Q: The target is a VOC family protein from Halobacteria, with this sequence: MDLELSTIDHIGAPTWDAATAATFFERLGVPIVHEETVTEFNIHAVFLDFDGVFLEFLEPTGEGPAKTFLERHGPGFQHLAYRVPDIDAAMAALGGEGVRFQTEDPVTGVGDSRVVFVEEADTAGFQTELVERTAPVGGKE

The starting nanobody, numbered sequentially along its chain, is: QVQLVESGGGLVQAEGSLRLSCLVSGDSSFYWYIGWYRQAPGKQREFVARIELFFGDEYADSVRGRFTISKDNSKKTLYLQMGSLQPEDTAVYYCRLVTPGDYWGQGTQVTVSS

Co-folded model of the target and the binder:
């Protein structure tokens, strides 16, 4: 379990059909390691394991940010998530340097993680997520 | 549950300015978007401005450049700074917060006299 390293956790990619998108990568030998419906975002997330870096397909289950992205842009890569060992400490340090976040506090993400998104103006328009995990995605399910 | 309470409306002369506030109470740390809508007498409620998760600020064309939306997370307050006000901006202004639920405030009246 490598929760102490700061590394890329996942790339998030909204899609209308996560099952079909995921099946393509399964044929390449990339395993699906986790699936979860996250009602807070109205998505069904499918995680594929690229040797410890995940591709997260986000299929909307209703109105919400994933559906909005798809309607405006079509399927595509929407955010990159950086894994941090202590999200509160990371937010405090970055906040002290003037970095802002899209929510005041972390919110619950896939696998009971804690996540926060950086204000996109502070990253030149890229969506950047910080994620703190207490267990690996798709651990002993 | 989320509750929204608007304030700051009133009577103002054309070319004047007002700042509306929307106090958000309850579980408000997360939302897909939060914003302002308005309804003039006899007209449908229309979008004014919103802050969207992932997409930043959006403005209706009719207010772009004159109105500024902002928030102060520590005060749980959404703002609308309205400048260069015109009589056609007269309306009841509503705060709206959308998460899996869809929440509206009671509205605050803005009246712009010629």
């Amino acid at each position: 379990m490598d929760l102490e390293l700061s590394t890329i956790d996942h790339i998030g990619a909204p899609t209308w059909d996560a099952a079909t998108a995921a099946t393509f990568f399964e044929r390449l030998g990339v395993p699906i390691v986790h699936e979860e419906t996250v009602t807070e975002f109205n998505i069904h997330a499918v995680f594929l394991d690229f040797d410890g870096v995940f591709l997260e397909f986000l299929e909307p289950t209703g109105e919400g940010p994933a559906k909005t992205f798809l309607e405006r842009h079509g399927p595509g890569f929407q955010h990159l998530a950086y894994r941090v060992p202590d999200i509160d400490a990371a937010m405090a340090a970055l906040g002290g340097e003037g970095v802002r976040f899209q929510t005041e506090d972390p919110v619950t993400g896939v696998g009971d993680s804690r996540v926060v998104f950086v204000e996109e103006a502070d990253t030149a328009g890229f969506q950047t997520e910080l994620v703190e995990r207490t267990a690996p995605v798709g651990g002993k399910e | 549950q989320v509750q929204l309470v608007e304030s700051g409306g009133g009577l103002v002369q054309a070319e004047g300015s007002l700042r509306l506030s929307c106090l958000v109470s309850g579980d408000s740390s997360f939302y897909w978007y939060i914003g302002w809508y308005r309804q003039a007498p006899g007209k449908q409620r229309e979008f004014v401005a919103r802050i969207e998760l992932f997409f930043g600020d959006e403005y209706a064309d009719s207010v772009r450049g004159r109105f500024t939306i902002s928030k102060d997370n520590s005060k749980k307050t959404l703002y609308l700074q309205m400048g260069s006000l015109q009589p056609e901006d007269t309306a009841v202004y509503y705060c709206r917060l959308v998460t899996p639920g869809d929440y509206w405030g009671q509205g605050t009246q803005v009246t712009v006299s010629s």

A: All the structures and binding effects discussed here come from computation, and none has been measured.

Q: What happens with S29G in CDR1 and P100G in CDR3?

A: The predicted effect is negative. In the starting design, Ser29 has no stable contact and Pro100 rests against the target's Glu40. With both glycines, the nanobody cannot be placed reliably. Added loop flexibility may be responsible, but the start remains the reference either way.

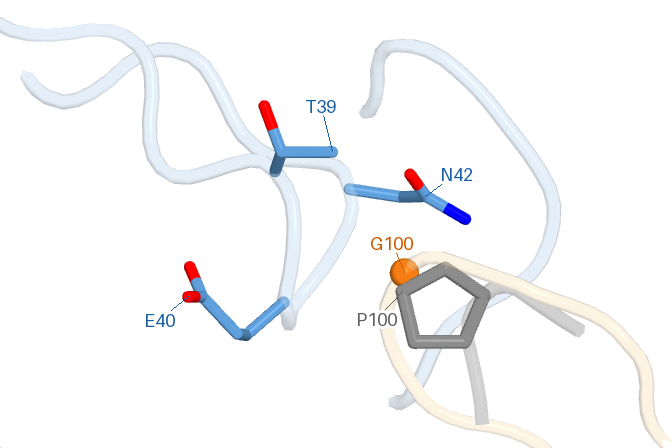
P100G is shown near the target's Thr39, Glu40 and Asn42, with the old side chain gray, the new one orange and target residues blue. These views use one predicted model apiece and draw its polar contacts as dashes; some don't hold up in repeat predictions, and the text doesn't count them.

Q: How do W32L in CDR1 and P100K compare with the start?

A: The pair ranks higher and becomes the reference. Leu32 keeps the tryptophan's contacts with target Phe41, Asn42, Gly64 and Pro65, giving up Glu63 and a hydrogen bond to the Glu40 backbone. Lys100 lies against that glutamate as proline did, but adds a salt bridge, a plausible source of gain. Meanwhile, binder Glu52 trades its salt bridge with target Arg72 for a hydrogen bond to Thr68.

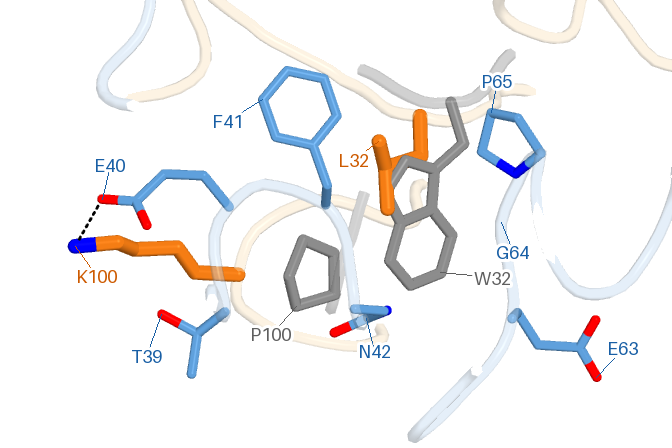
W32L and P100K are shown with target Glu40, Phe41, Asn42 and Pro65.

Q: What about F54L in CDR2, with K100N?

A: The modelled interface improves, and both mutations carry forward. Leu54 retains contact with target Pro65, Gln78, Phe117 and Gln127. It no longer nestles against Gln102, but its backbone still hydrogen-bonds to Gln102 and Gln127, so a ring seems unnecessary here. Asn100 replaces the salt bridge with a hydrogen bond to target Thr39, and binder Tyr31 takes over from Phe30 against target Thr103 and Val107.

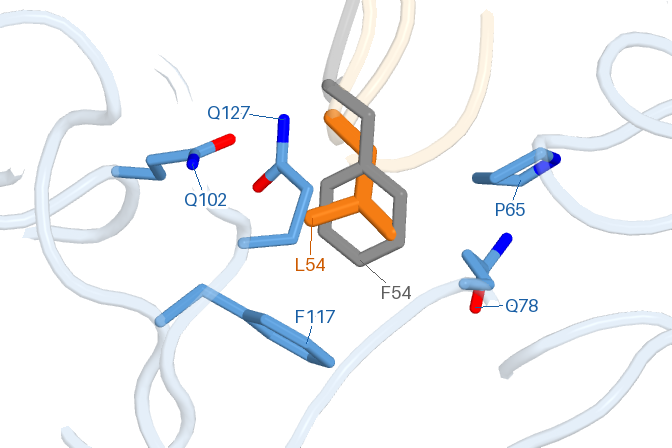
F54L is shown among target Pro65, Gln78, Gln102, Phe117 and Gln127.

Q: And Y33F in CDR1 with F55I in CDR2?

A: This variant is superior by the score and is the new reference. Phe33 meets target Glu63 just as tyrosine did. Ile55 covers less of the target's helix than phenylalanine, keeping Pro65 and Thr68 but losing Phe69 and Arg72. Binder Phe30 returns to target Glu40, Phe41 and Thr103 as Tyr31 withdraws, and binder Arg50 no longer sits near the like charge of target Arg72. These indirect changes may account for the gain.

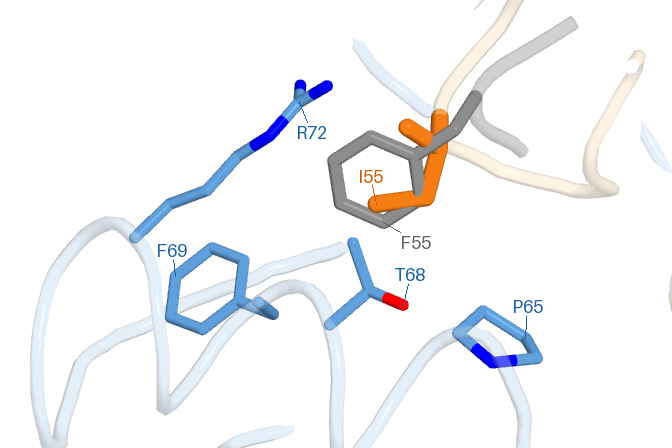
F55I is shown beside target Pro65, Thr68, Phe69 and Arg72.

Q: What do F33P and L54N do?

A: They are expected to hurt badly. Phe33 in the reference touches target Glu63, and Leu54 sits against Pro65, Phe117 and Gln127, but the variant has no dependable binding position. Proline could distort the nanobody's backbone, and asparagine brings a polar amide to a partly hydrophobic site.

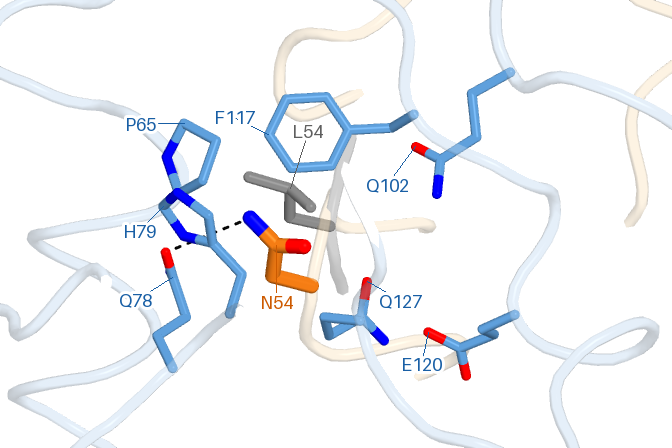
L54N is shown with target Pro65, Gln102, Phe117 and Gln127.

Q: How does S29H fare with L53M in CDR2?

A: The ranking is essentially unchanged, so the reference stays. His29 only grazes target Glu104, where serine had no stable partner. Leu53 fits against target Phe41, Gln102 and Phe117, while Met53 brushes these more lightly, along with Pro65 and Thr103. A flexible hydrophobic side chain of similar size appears to be tolerated.

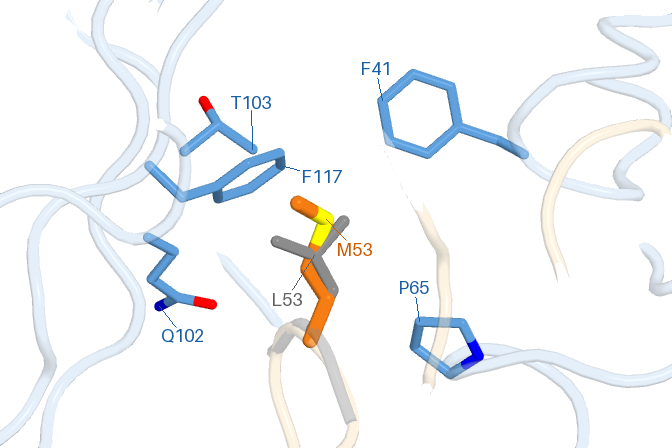
L53M is shown among target Phe41, Pro65, Gln102, Thr103 and Phe117.

Q: What follows from V98L and N100K, both in CDR3?

A: The predicted effect is positive, and the reference takes both. Val98 only skims target Asn42, whereas the longer Leu98 settles against Glu63. Asn100 by now makes just glancing contact with target Thr39 and Glu40; Lys100 lies along Glu40, though without the earlier salt bridge. Longer side chains probably reach these loops better. Binder Leu54 and Ile55 also pick up target Gln78 and Phe69, respectively.

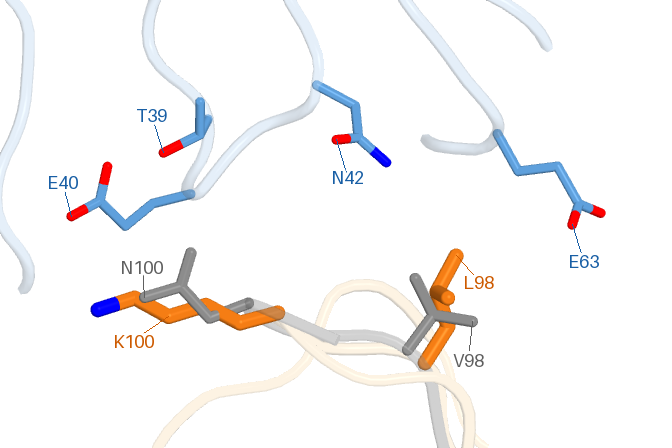
N100K and V98L are shown with target Thr39, Glu40, Asn42 and Glu63.

Q: What about F30G in CDR1 with L54G?

A: The variant ranks lower. Phe30 spans target Glu40, Phe41, Thr103 and Val107, and glycine leaves only a faint touch on Val107. Gly54 hydrogen-bonds through its backbone to target Gln78 and Gln102 but loses all of leucine's packing, and neighboring Leu53 lets go of target Phe41 and Gln102. Backbone bonds apparently cannot make up for so much lost hydrophobic contact.

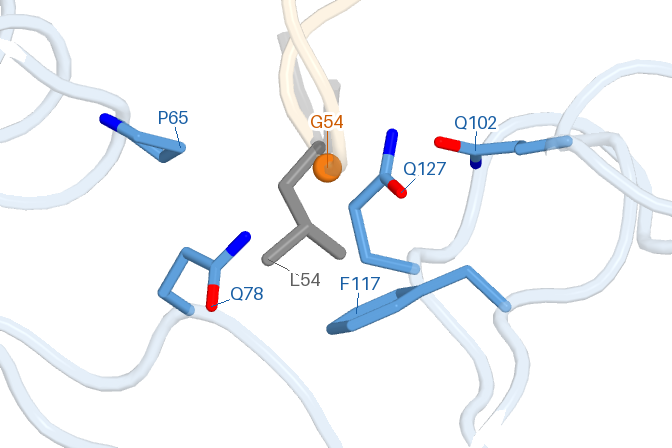
L54G is shown with target Pro65, Gln78, Gln102, Phe117 and Gln127.

Q: How do L53W and I55D turn out?

A: The modelled interface deteriorates sharply. Leu53's contacts with target Phe41, Gln102 and Phe117, and Ile55's with Pro65, Thr68 and Phe69, give way to an uncertain placement. Tryptophan may be too bulky, and aspartate puts a charge against a largely nonpolar helix face.

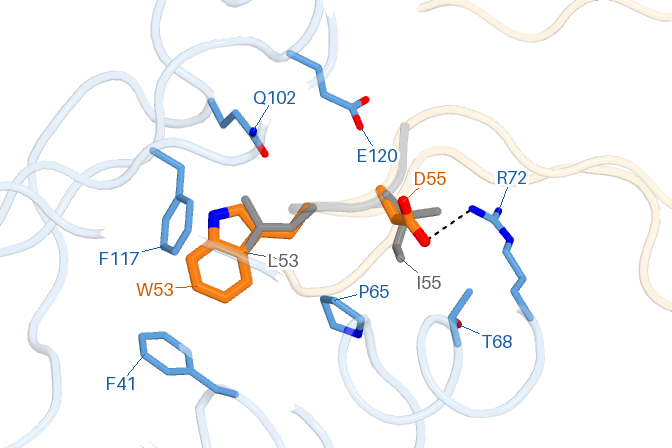
I55D and L53W are shown with target Phe41, Pro65, Thr68, Gln102 and Phe117.

Q: And L32M with I55K?

A: These are far inferior by the score. Met32 keeps leucine's contacts with target Phe41, Asn42 and Pro65 and adds Glu40. Lys55 stays on target Thr68 but leaves Pro65 and Phe69, bringing its positive charge close to Arg72. Repulsion and lost packing make lysine the likelier cause, although the pairing cannot establish that.

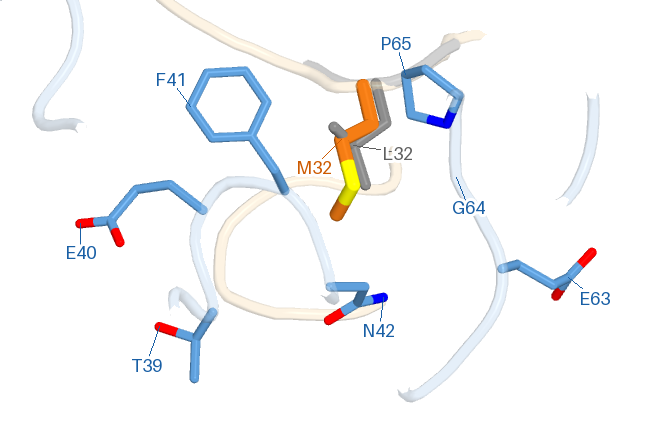
L32M is shown with target Glu40, Phe41, Asn42 and Pro65.

Q: What is the effect of L32Y with D57T in CDR2?

A: It is predicted to be strongly negative. Tyr32 hydrogen-bonds to target Asn42 and lies against Glu63, Gly64 and Pro65, but loses leucine's contact with Phe41. Neither Asp57 nor Thr57 has a lasting target partner. Binder Arg50 gives up its hydrogen bond to target Thr68 and approaches Arg72, which regains its salt bridge with binder Glu52. Binder Phe30 and Phe33 lose contacts too, suggesting that the new polar bonds come with a poorer overall fit.

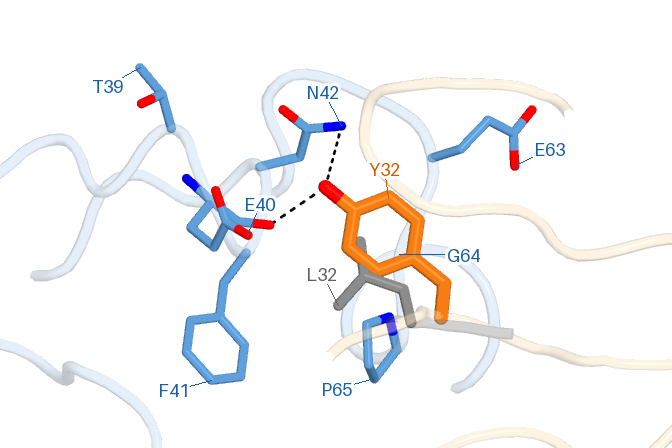
L32Y is shown with target Phe41, Asn42, Glu63, Gly64 and Pro65.

Q: Where do F33L and L54Y rank?

A: Much lower than the reference. Leu33 still touches target Glu63. Tyr54 keeps leucine's contacts, adding target His79 and a backbone hydrogen bond to Gln127, so the local contacts do not explain the drop. The cost may lie elsewhere: binder Phe30, Arg50 and Ile55 lose target Thr103, Thr68 and Phe69, respectively.

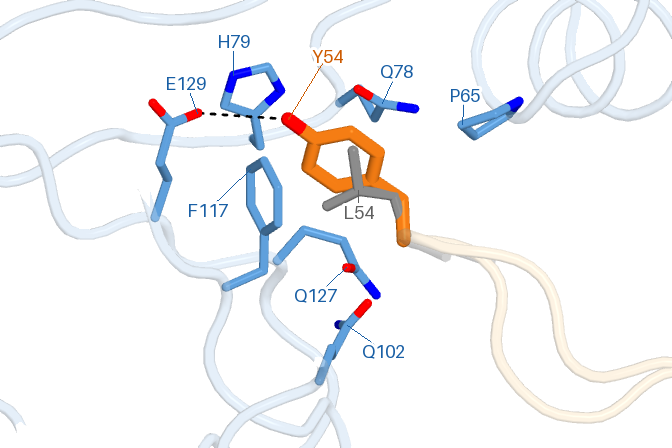
L54Y is shown among target Pro65, Gln78, His79, Phe117 and Gln127.

Q: What happens with L32P and D57E?

A: A large negative effect is predicted. Pro32 merely brushes target Glu40 and Pro65, in place of leucine's fit against Phe41, Asn42 and Pro65. Glu57, like aspartate, finds no stable partner, and binder Arg50 loses its bond to target Thr68. Proline probably reaches too little of this surface and may strain CDR1.

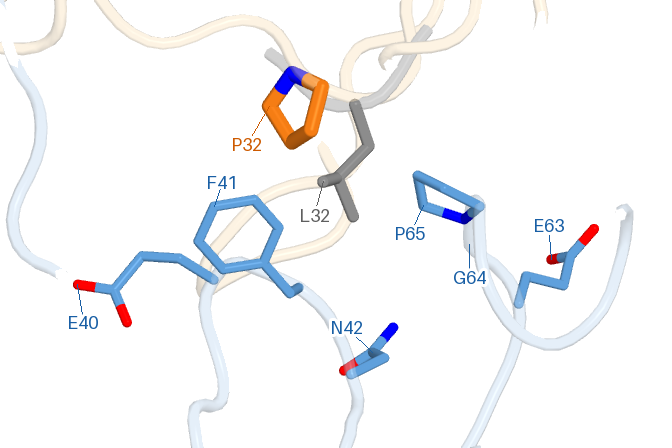
L32P is shown with target Glu40, Phe41, Asn42 and Pro65.

Q: And L54Y paired with K100N?

A: The modelled interface deteriorates. Tyr54 holds target Pro65 and Phe117 and backbone bonds to Gln102 and Gln127, but its packing shifts from Gln78 and Gln127 to Phe41. Asn100 only skims target Thr39 and Glu40, losing lysine's closer contact. As in the other Tyr54 round, binder Phe30 loses target Thr103 and Ile55 loses Phe69, hinting that tyrosine disturbs the surrounding fit.

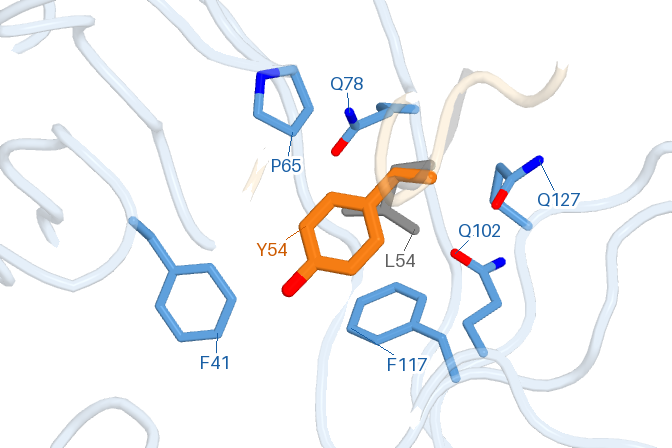
L54Y is shown with target Phe41, Pro65, Gln78, Phe117 and Gln127.

Q: How do F33N and L53E compare with the reference?

A: They rank far lower, and no trustworthy complex emerges. The reference has Phe33 against target Glu63 and Leu53 against Phe41, Gln102 and Phe117. Burying glutamate between those aromatic rings would likely be costly, and asparagine offers much less contact surface than phenylalanine.

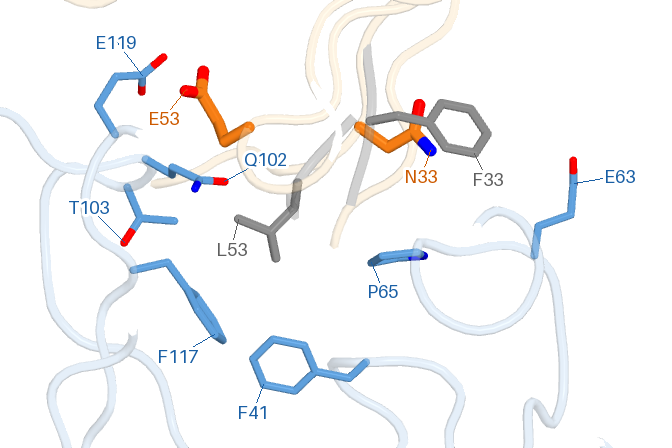
L53E and F33N, laid onto the reference's pose, are shown with target Phe41, Glu63, Gln102 and Phe117.

Q: What about L32H with L53N?

A: The pair is expected to hurt severely. Both leucines touch target Phe41, with Leu32 also reaching Asn42 and Pro65, and Leu53 reaching Gln102 and Phe117. Their polar replacements leave the binding arrangement unresolved, perhaps because they weaken the hydrophobic cover around Phe41 from both sides.

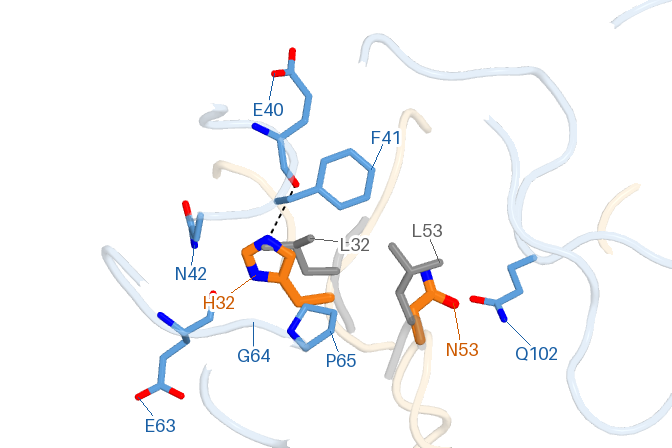
L32H and L53N are shown with target Phe41, Asn42, Pro65 and Gln102.

Q: And E52D with L53Q, both in CDR2?

A: By the score, this variant is greatly inferior, and its position on the target is uncertain. Glu52 in the reference lies against target Pro65 and Thr68 and hydrogen-bonds to the latter, which the shorter aspartate may not reach. Gln53 places another polar group where leucine meets target Phe41 and Phe117.

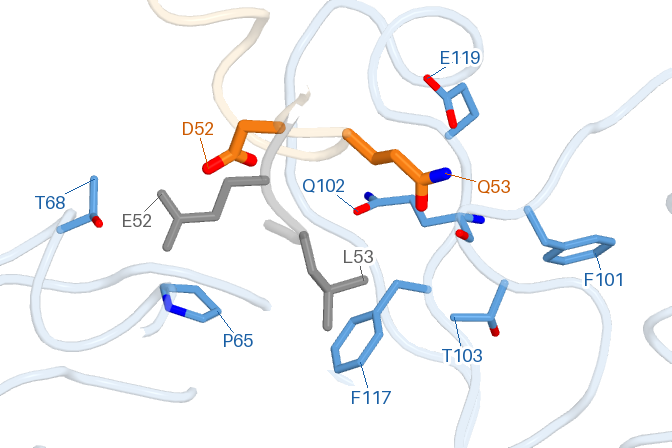
L53Q and E52D, overlaid on the reference's pose, are shown with target Pro65, Thr68, Gln102 and Phe117.

Q: Which design is best overall?

A: The reference from round seven, carrying W32L, Y33F, F54L, F55I, V98L and P100K. It ranks far higher than the start, and its interface is predicted with confidence.

Its sequence is: QVQLVESGGGLVQAEGSLRLSCLVSGDSSFYLFIGWYRQAPGKQREFVARIELLIGDEYADSVRGRFTISKDNSKKTLYLQMGSLQPEDTAVYYCRLLTKGDYWGQGTQVTVSS

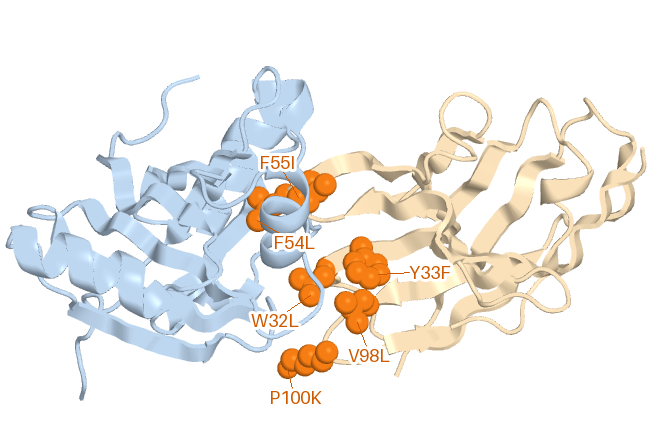
The final complex is shown with the target pale blue, the binder pale orange and side chains that differ from the start as orange spheres.

Q: What does this target want from a binder?

A: The predictions favor medium-sized hydrophobic side chains at the center, although paired mutations leave individual contributions uncertain. Binder Leu32 and Leu53 flank target Phe41, with methionine apparently tolerated at 53. Leu54 meets target Pro65 and Phe117 while its backbone bonds to Gln102, and Ile55 covers the helix at Thr68 and Phe69.

Around that center, the favored design has Phe30 against target Phe41 and Val107, Phe33 and Leu98 against Glu63, and Lys100 along Glu40. Binder Arg50 and Glu52 hydrogen-bond to target Thr68, while binder Glu58 and Arg96 form salt bridges with target Arg72 and Glu63, respectively.

The predictions argue against polar or very bulky residues at binder position 53, charge at 55, and tyrosine or asparagine at 54. They also disfavor tyrosine or histidine at 32, proline at 32 or 33, and glycine in place of a contacting side chain. An extra hydrogen bond is not expected to help when the surrounding packing suffers.